Nanobody swaps against an Arc-like DNA binding domain-containing protein

A tyrosine on a helix of the target sits amid the site examined here, with a second tyrosine, a pair of aspartates and a proline-rich loop nearby. The target is an Arc-like DNA binding domain-containing protein from Sphingomonadales, and the binder is a nanobody. All structures and binding outcomes here are computed, not measured.

Target sequence: MRRKRQALYEADFVQCKVQIPVSFGERLKELKAAHKMRGLDNVVSAMIRKVEANYSPDDLVAPPPPEDHMNLKQIAIHIPREHHAFLEAVAHRNRGVTLGTALETVGAYVKDLTPAPVQLALIENEDTASG

Starting nanobody: QVQLQESGGGLVQAGGSLRLSCAASGNTDIINMMGWYRQAPGKEREFVAAIFSNGDTKYADSVKGRFTISRDNAKNTVYLQMNSLKPEDTAVYYCASNGRKYWGQGTQVTVSS

This is the structural model for those sequences.
């Protein structure tokens, strides 16, 4: 039963390989440590979840490249299929930039990560970014 | 809910300067980006400039070196200093915040040759 549920859960995740500036990778590691998360996948999913609660992909404007934009590293993360689709839509809306740039873009719109997810009932009753 | 109010538009001769302002009100604590777009008659709205909460700025190639975006955080206001204006800069200029999520009503800029 546990392995059957785990396989169904894992079937909803996709591997996403992204090229990101080293500085952005360091930011992800800092967020992981500050929020005591298990892995970079969890950080990325939390960022996307927070942003998609308040934005459509069409809202997001990609920030300028950071100073180290030519110093890239690849990371491989496993994220929910819906989060991968969100990044693809962000990339498309910003003239087809890479998924790495889409992830950086999502990062520019995250003010804080919360340790607990926002419940749907609370979202329906509150329409503020701080909510 | 963020409300945006532009001001400072008008008529100016080519080579001249103009400064636009955009004041934000409402739930301003959520603002992470403010910017300017413009729309000339018969054309689609195009990006002009943006300033992000960390101070980073972004400009369209057509305005680099001539336009400067700045922000007064205490007033939740951004400014667009437009120098060396050209007739092709004629457009309605719109303020936006939180990317393309919130919009002002626009202010007309007309540059005469």

Numbering runs sequentially along each chain, without an antibody scheme. Every swap is in the binder, and each mutant is compared with the parent sequence, the best design so far.

At the start, the binder's CDR1 loop meets target Tyr55, Val61 and Tyr109. CDR2 lies against the target's Ala62, Pro63, Pro64 and Tyr109, while CDR3 follows the stretch from Asn54 to Val61.

The first mutant carries Thr57→Arg and Lys58→Ser in CDR2. Thr57 grazes target Pro64, and Lys58 hydrogen-bonds to the backbone of target Ala62. The predicted change in binding is a decrease. Both new residues only brush Pro64. Serine is probably too short to replace the lysine's bond, though either swap could be responsible.

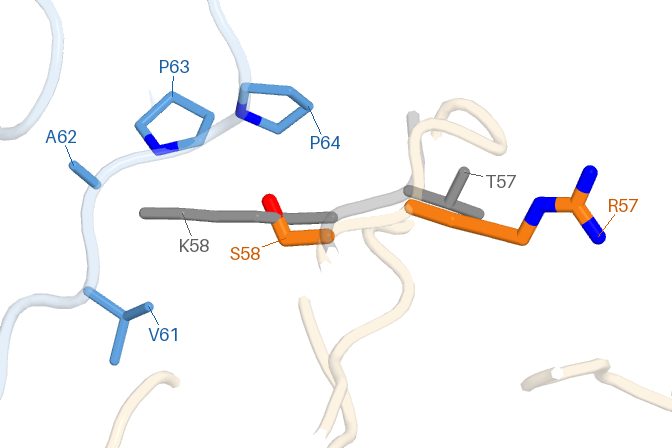
Lys58→Ser and Thr57→Arg near target Val61 to Pro64, with old side chains gray, new ones orange and target residues blue. These views use one predicted model apiece and draw its polar contacts as dashes; the discussion ignores those that don't recur across predictions.

Next come Asn32→Val in CDR1 and Thr57→Ile. Asn32 rests on target Tyr109 and hydrogen-bonds to its backbone and to target Tyr55, while Thr57 grazes Pro64. Following these swaps, the binder is predicted to bind more tightly, and the mutant becomes the parent sequence. Val32 gives up the hydrogen bonds and packs against target Tyr109 and Lys111, and Ile57 remains marginal. Binder Phe52 gains target Ala108, while binder Arg100 loses its bond to the backbone of target Leu60. A compact nonpolar group may suit the tyrosine ring and lysine stem, but neither swap is tested alone.

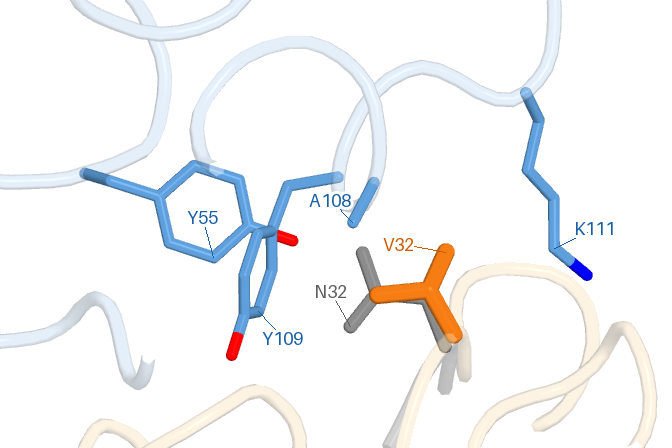
Asn32→Val beside target Tyr55, Ala108, Tyr109 and Lys111.

Phe52→Ile in CDR2 is paired with Arg100→Glu in CDR3. Phe52 covers target Pro63, Pro64, Ala108 and Tyr109. Arg100 makes a backbone-to-backbone bond with target Asp59, leans on Asp59 and Val61, and lies near the like-charged target Arg93. The modelled complex shows severely impaired binding, with no reliable placement of the binder. Glutamate may be repelled by target Asp58 and Asp59, but the aromatic ring is lost at the same time.

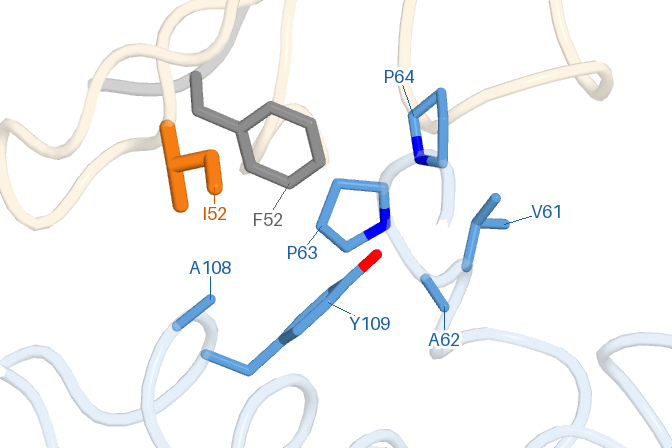
Phe52→Ile beside target Val61 to Pro64, Ala108 and Tyr109.

Another mutant combines Asp56→Gly in CDR2 with Arg100→Leu. Asp56 rests on target Pro64, and Arg100 on target Asp59 and Val61. The computed effect on binding is a large decrease. Gly56 scarcely reaches Pro64, and Leu100 keeps only its packing on Asp59. Binder Phe52 leaves Pro64, and binder Lys58 and Lys101 lose their bonds to the target backbone. Binder Phe47 and Lys58 now meet target Val61, and binder Asp61 forms a salt bridge with target Arg95, but these gains apparently cannot make up for the losses.

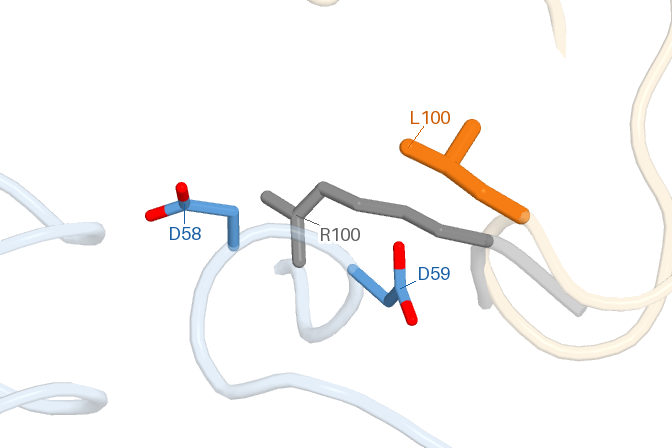
Arg100→Leu near target Asp58 and Asp59, with the old binder laid onto the new pose.

Phe52→Leu, on its own, replaces the ring that spans target Pro63, Pro64, Ala108 and Tyr109. This binder is expected to bind far less tightly than the parent sequence, and it finds no dependable pose. Aromatic faces stack well on prolines, and leucine may not reproduce that fit in this parent.

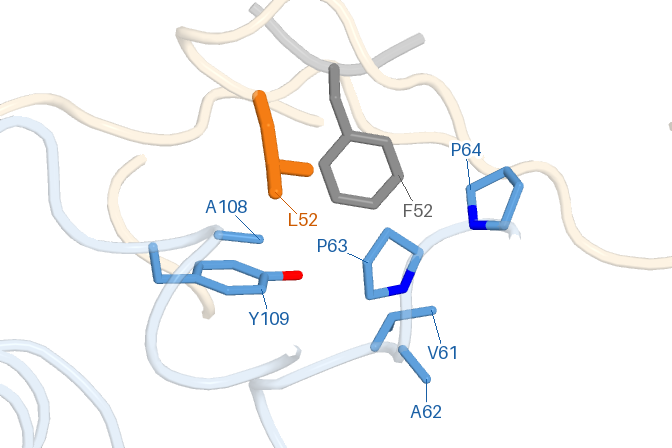
Phe52→Leu beside target Val61 to Pro64, Ala108 and Tyr109.

Val32→Thr comes with Arg100→Ser. Val32 lies against target Tyr109 and Lys111, and Arg100 against target Asp59 and Val61. The complex shows greatly weakened binding in the prediction, and its arrangement is uncertain. Threonine puts a hydroxyl into a nonpolar contact, and serine removes most of a long side chain, so either could contribute.

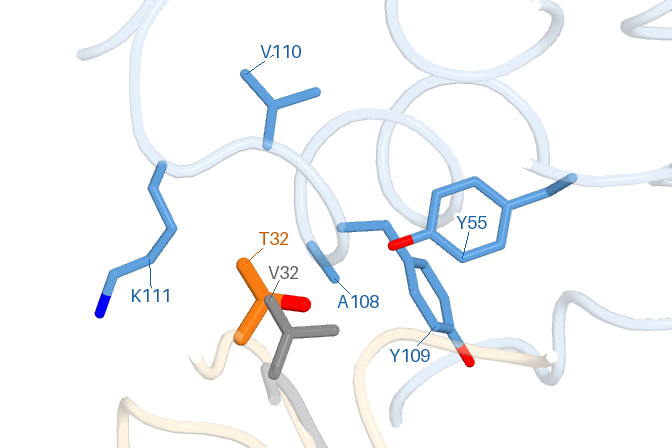
Val32→Thr beside target Tyr55 and Ala108 to Lys111.

Ser53→Asp and Asp56→Ser both fall in CDR2. Ser53 has no steady contact with the target, and Asp56 rests on target Pro64. The predicted change in binding is an increase, and both swaps enter the parent sequence. Asp53 forms a salt bridge with target Lys111, while Ser56 keeps the Pro64 contact. In effect, a negative charge moves from beside a proline to beside a lysine. That is a plausible explanation, although the two swaps are not separated.

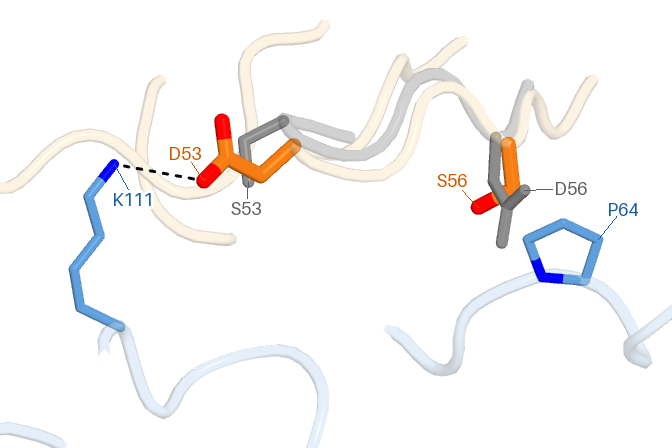
Asp56→Ser and Ser53→Asp with target Pro64 and Lys111.

Phe52→Asp is combined with Lys58→Met. Phe52 covers the target's prolines, Ala108 and Tyr109, while Lys58 bonds to the backbone of target Ala62 and touches Pro64. Following these swaps, the binder is predicted to hold the target much less tightly, without a trustworthy pose. Aspartate brings charge to a largely nonpolar patch, and methionine cannot donate the lysine's hydrogen bond. Both are likely costs.

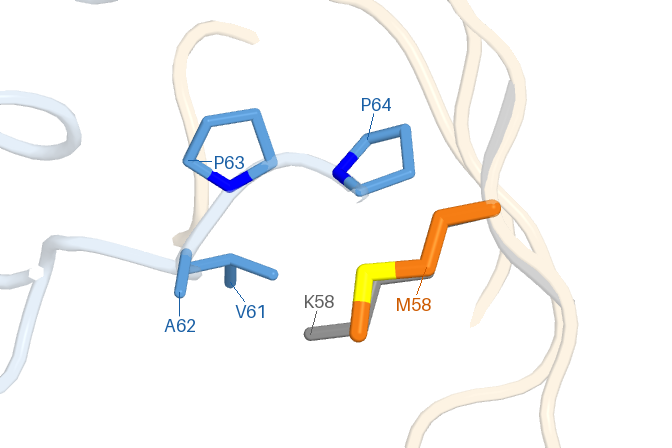
Lys58→Met near target Val61 to Pro64, with the mutant laid onto the earlier design's pose.

Asn98→Ile is a single swap in CDR3, where the asparagine both packs against target Tyr55 and hydrogen-bonds to it. The computed complex shows badly impaired binding, and no clear pose emerges. Isoleucine is similar in size but branched and nonpolar, which suggests that the amide's bond or shape matters here.

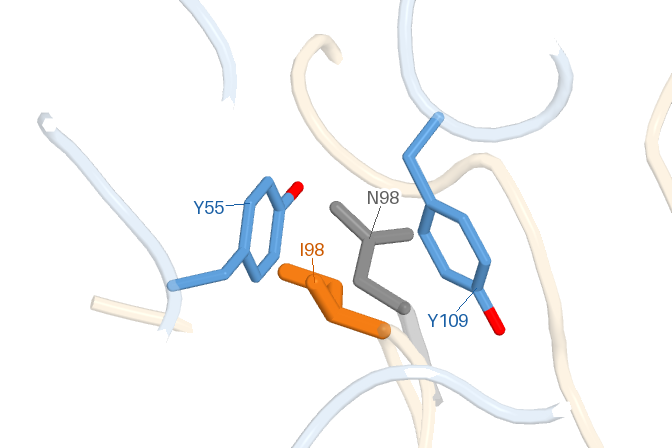
Asn98→Ile beside target Tyr55 and Tyr109.

Phe52→Asp returns with Asn98→Arg, altering both the ring on the target's prolines and the amide on target Tyr55. The modelled change in binding is a large decrease, with the binder's position unresolved. Arginine can donate hydrogen bonds but may be too long here. Its effect cannot be told apart from that of Asp52.

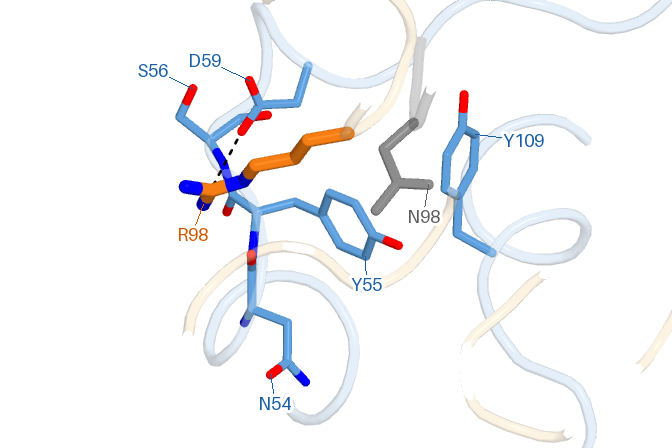
Asn98→Arg near target Asn54, Tyr55, Ser56, Asp59 and Tyr109.

Asp29→Gln in CDR1 accompanies Lys101→Trp in CDR3. The backbone of Asp29 bonds to target Lys111. Lys101 bonds to the backbone of target Asn54 and lies along target Tyr55. This binder is expected to bind far more weakly, and it has no credible pose. Tryptophan may be too bulky to follow the lysine's path, and glutamine removes a negative charge near Lys111.

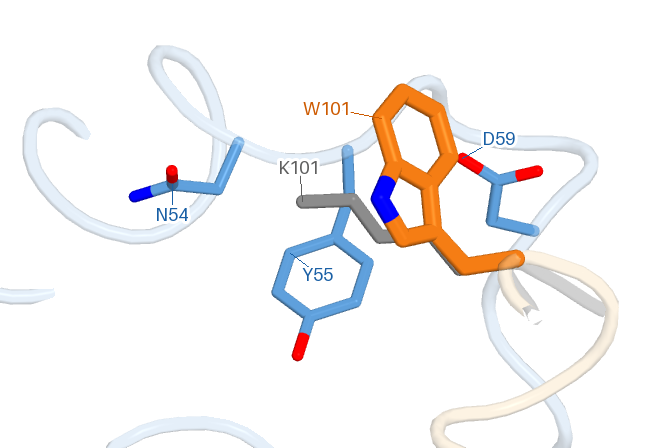
Lys101→Trp near target Asn54, Tyr55 and Asp59, with the mutant laid onto the earlier design's pose.

Ile57→Thr is paired with Arg100→His. Ile57 skims target Pro64. In this parent, Arg100 bonds to the backbones of target Asp58 and Asp59 and packs against Asp59 and Val61. The complex shows impaired binding in the model. His100 keeps those contacts and removes the like-charge pairing with target Arg93, Thr57 still skims Pro64, and binder Lys58 slips off that proline. The contacts explain little, though losing positive charge near the target's aspartates, or losing the isoleucine, might matter.

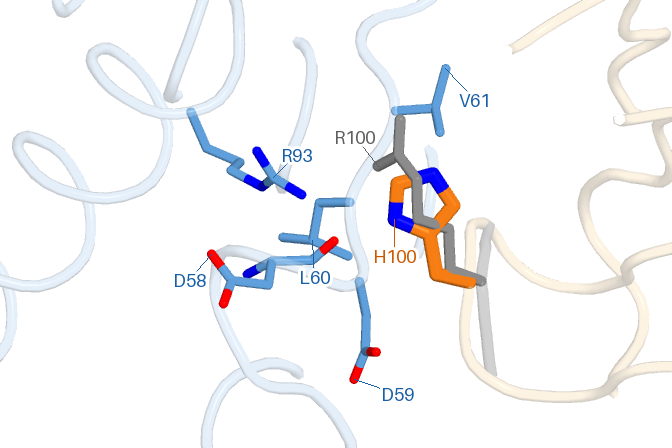
Arg100→His beside target Asp58 to Val61 and Arg93.

Phe52→Ile now appears alone, removing the ring from target Pro63, Pro64, Ala108 and Tyr109. The predicted change in binding is roughly none, and the parent sequence stays. The pose shifts, leaving Ile52 with only Tyr109. Binder Ser56 and Lys58 let go of target Pro64, and Lys58 loses target Ala62. In exchange, binder Met33 packs against both target tyrosines and binder Tyr37 bonds to target Asp59. The ring thus seems to support the original pose, while another pose can compensate. This also casts suspicion on Glu100 in the earlier pairing, although that parent was different.

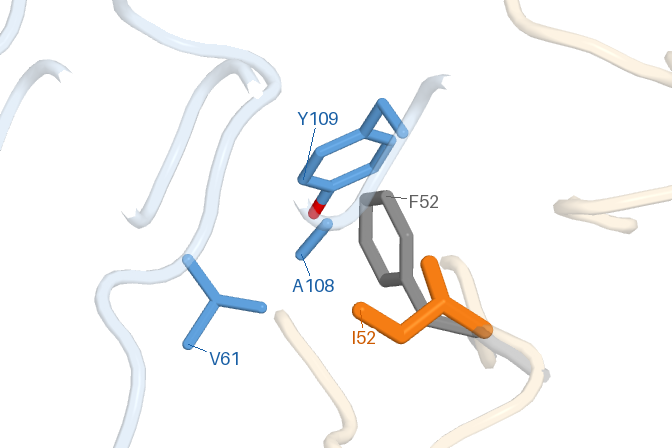
Phe52→Ile near target Val61, Ala108 and Tyr109, with the old binder laid onto the new pose.

Met33→Asn changes a CDR1 residue that, in the parent sequence, only brushes target Tyr109. Following this swap, the binder is predicted to bind more tightly, and it becomes the new parent. Asn33 packs against Tyr109 and hydrogen-bonds to it, while binder Phe52 gives up its contact with that ring. The gain belongs to this swap alone, probably because a short amide makes a specific bond where methionine offered little.

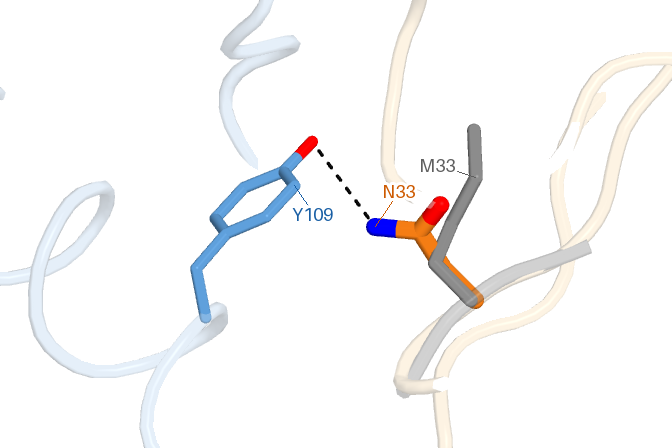
Met33→Asn beside target Tyr109.

Val32→Trp enlarges the side chain lying against target Tyr109 and Lys111. The modelled complex shows severely impaired binding and no settled pose. A space that accommodates valine is probably too tight for an indole ring.

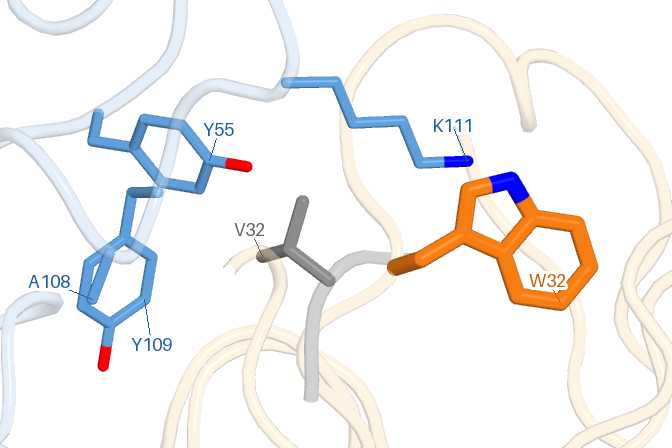
Val32→Trp beside target Tyr55, Ala108, Tyr109 and Lys111.

Asn33→Asp comes with Gly99→Pro in CDR3. Asn33 bonds to target Tyr109, and Gly99 lightly touches target Asp59, Val61 and Tyr109. The computed effect on binding is a large decrease, with no reliable pose. Aspartate replaces the amide's donor with a charge, and proline adds bulk and restricts the loop backbone. Either might disturb the fit.

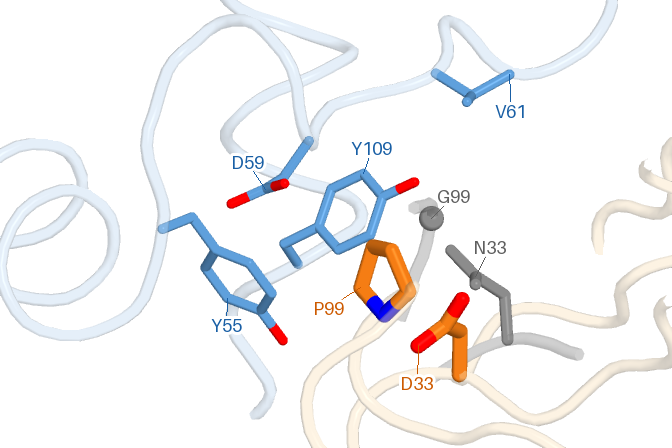
Gly99→Pro and Asn33→Asp near target Tyr55, Asp59, Val61 and Tyr109.

Asp53→Glu is combined with Gly99→His. Asp53 holds the salt bridge to target Lys111, and Gly99 sits close to target Asp59, Val61 and Tyr109. This binder is expected to bind far less tightly, and its placement is uncertain. Since glutamate keeps the charge, crowding by histidine is the more natural suspect, but the longer acid is not cleared.

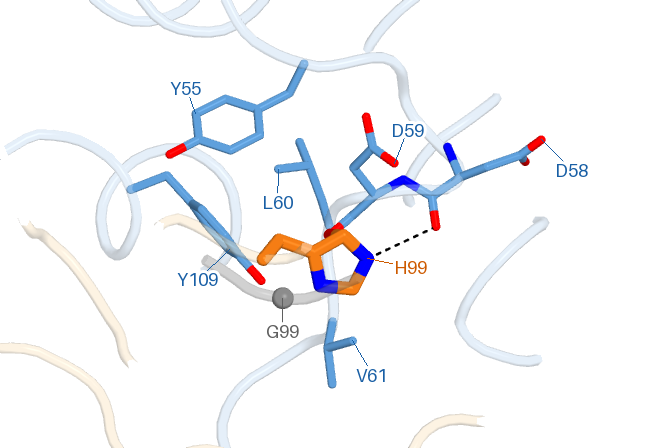
Gly99→His near target Tyr55, Asp58 to Val61 and Tyr109.

The best design overall carries Asn32→Val, Met33→Asn, Ser53→Asp, Asp56→Ser and Thr57→Ile. It is predicted to bind far better than the starting nanobody, with a confidently modelled interface.

Final nanobody: QVQLQESGGGLVQAGGSLRLSCAASGNTDIIVNMGWYRQAPGKEREFVAAIFDNGSIKYADSVKGRFTISRDNAKNTVYLQMNSLKPEDTAVYYCASNGRKYWGQGTQVTVSS

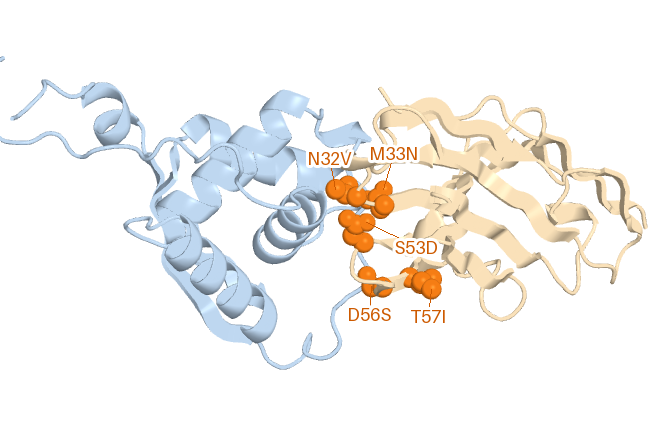
The whole final complex, with the target pale blue, the binder pale orange and side chains that differ from the start as orange spheres.

Around target Tyr109 and Lys111, the predictions favor a compact nonpolar residue at binder position 32, an amide at 33 and an aspartate at 53, with the backbones of binder residues 29 and 31 also bonding to Lys111. Along the target's proline-rich loop, they favor phenylalanine at 52, serine at 56 and a lysine at 58 that reaches the backbone of Ala62. Isoleucine at 52 is tolerated only with a shifted pose.

In CDR3, the predictions favor keeping Asn98 on target Tyr55, glycine at 99, and the long, positive Arg100 and Lys101, which bond to the target backbone by Asn54, Asp58 and Asp59. The clearest things to avoid, each tested alone, are tryptophan at 32, leucine at 52 and isoleucine at 98. Acids at 33, 52 or 100, bulk at 99 or 101, and replacements for Lys58 also look unfavorable, though that evidence comes only from paired swaps.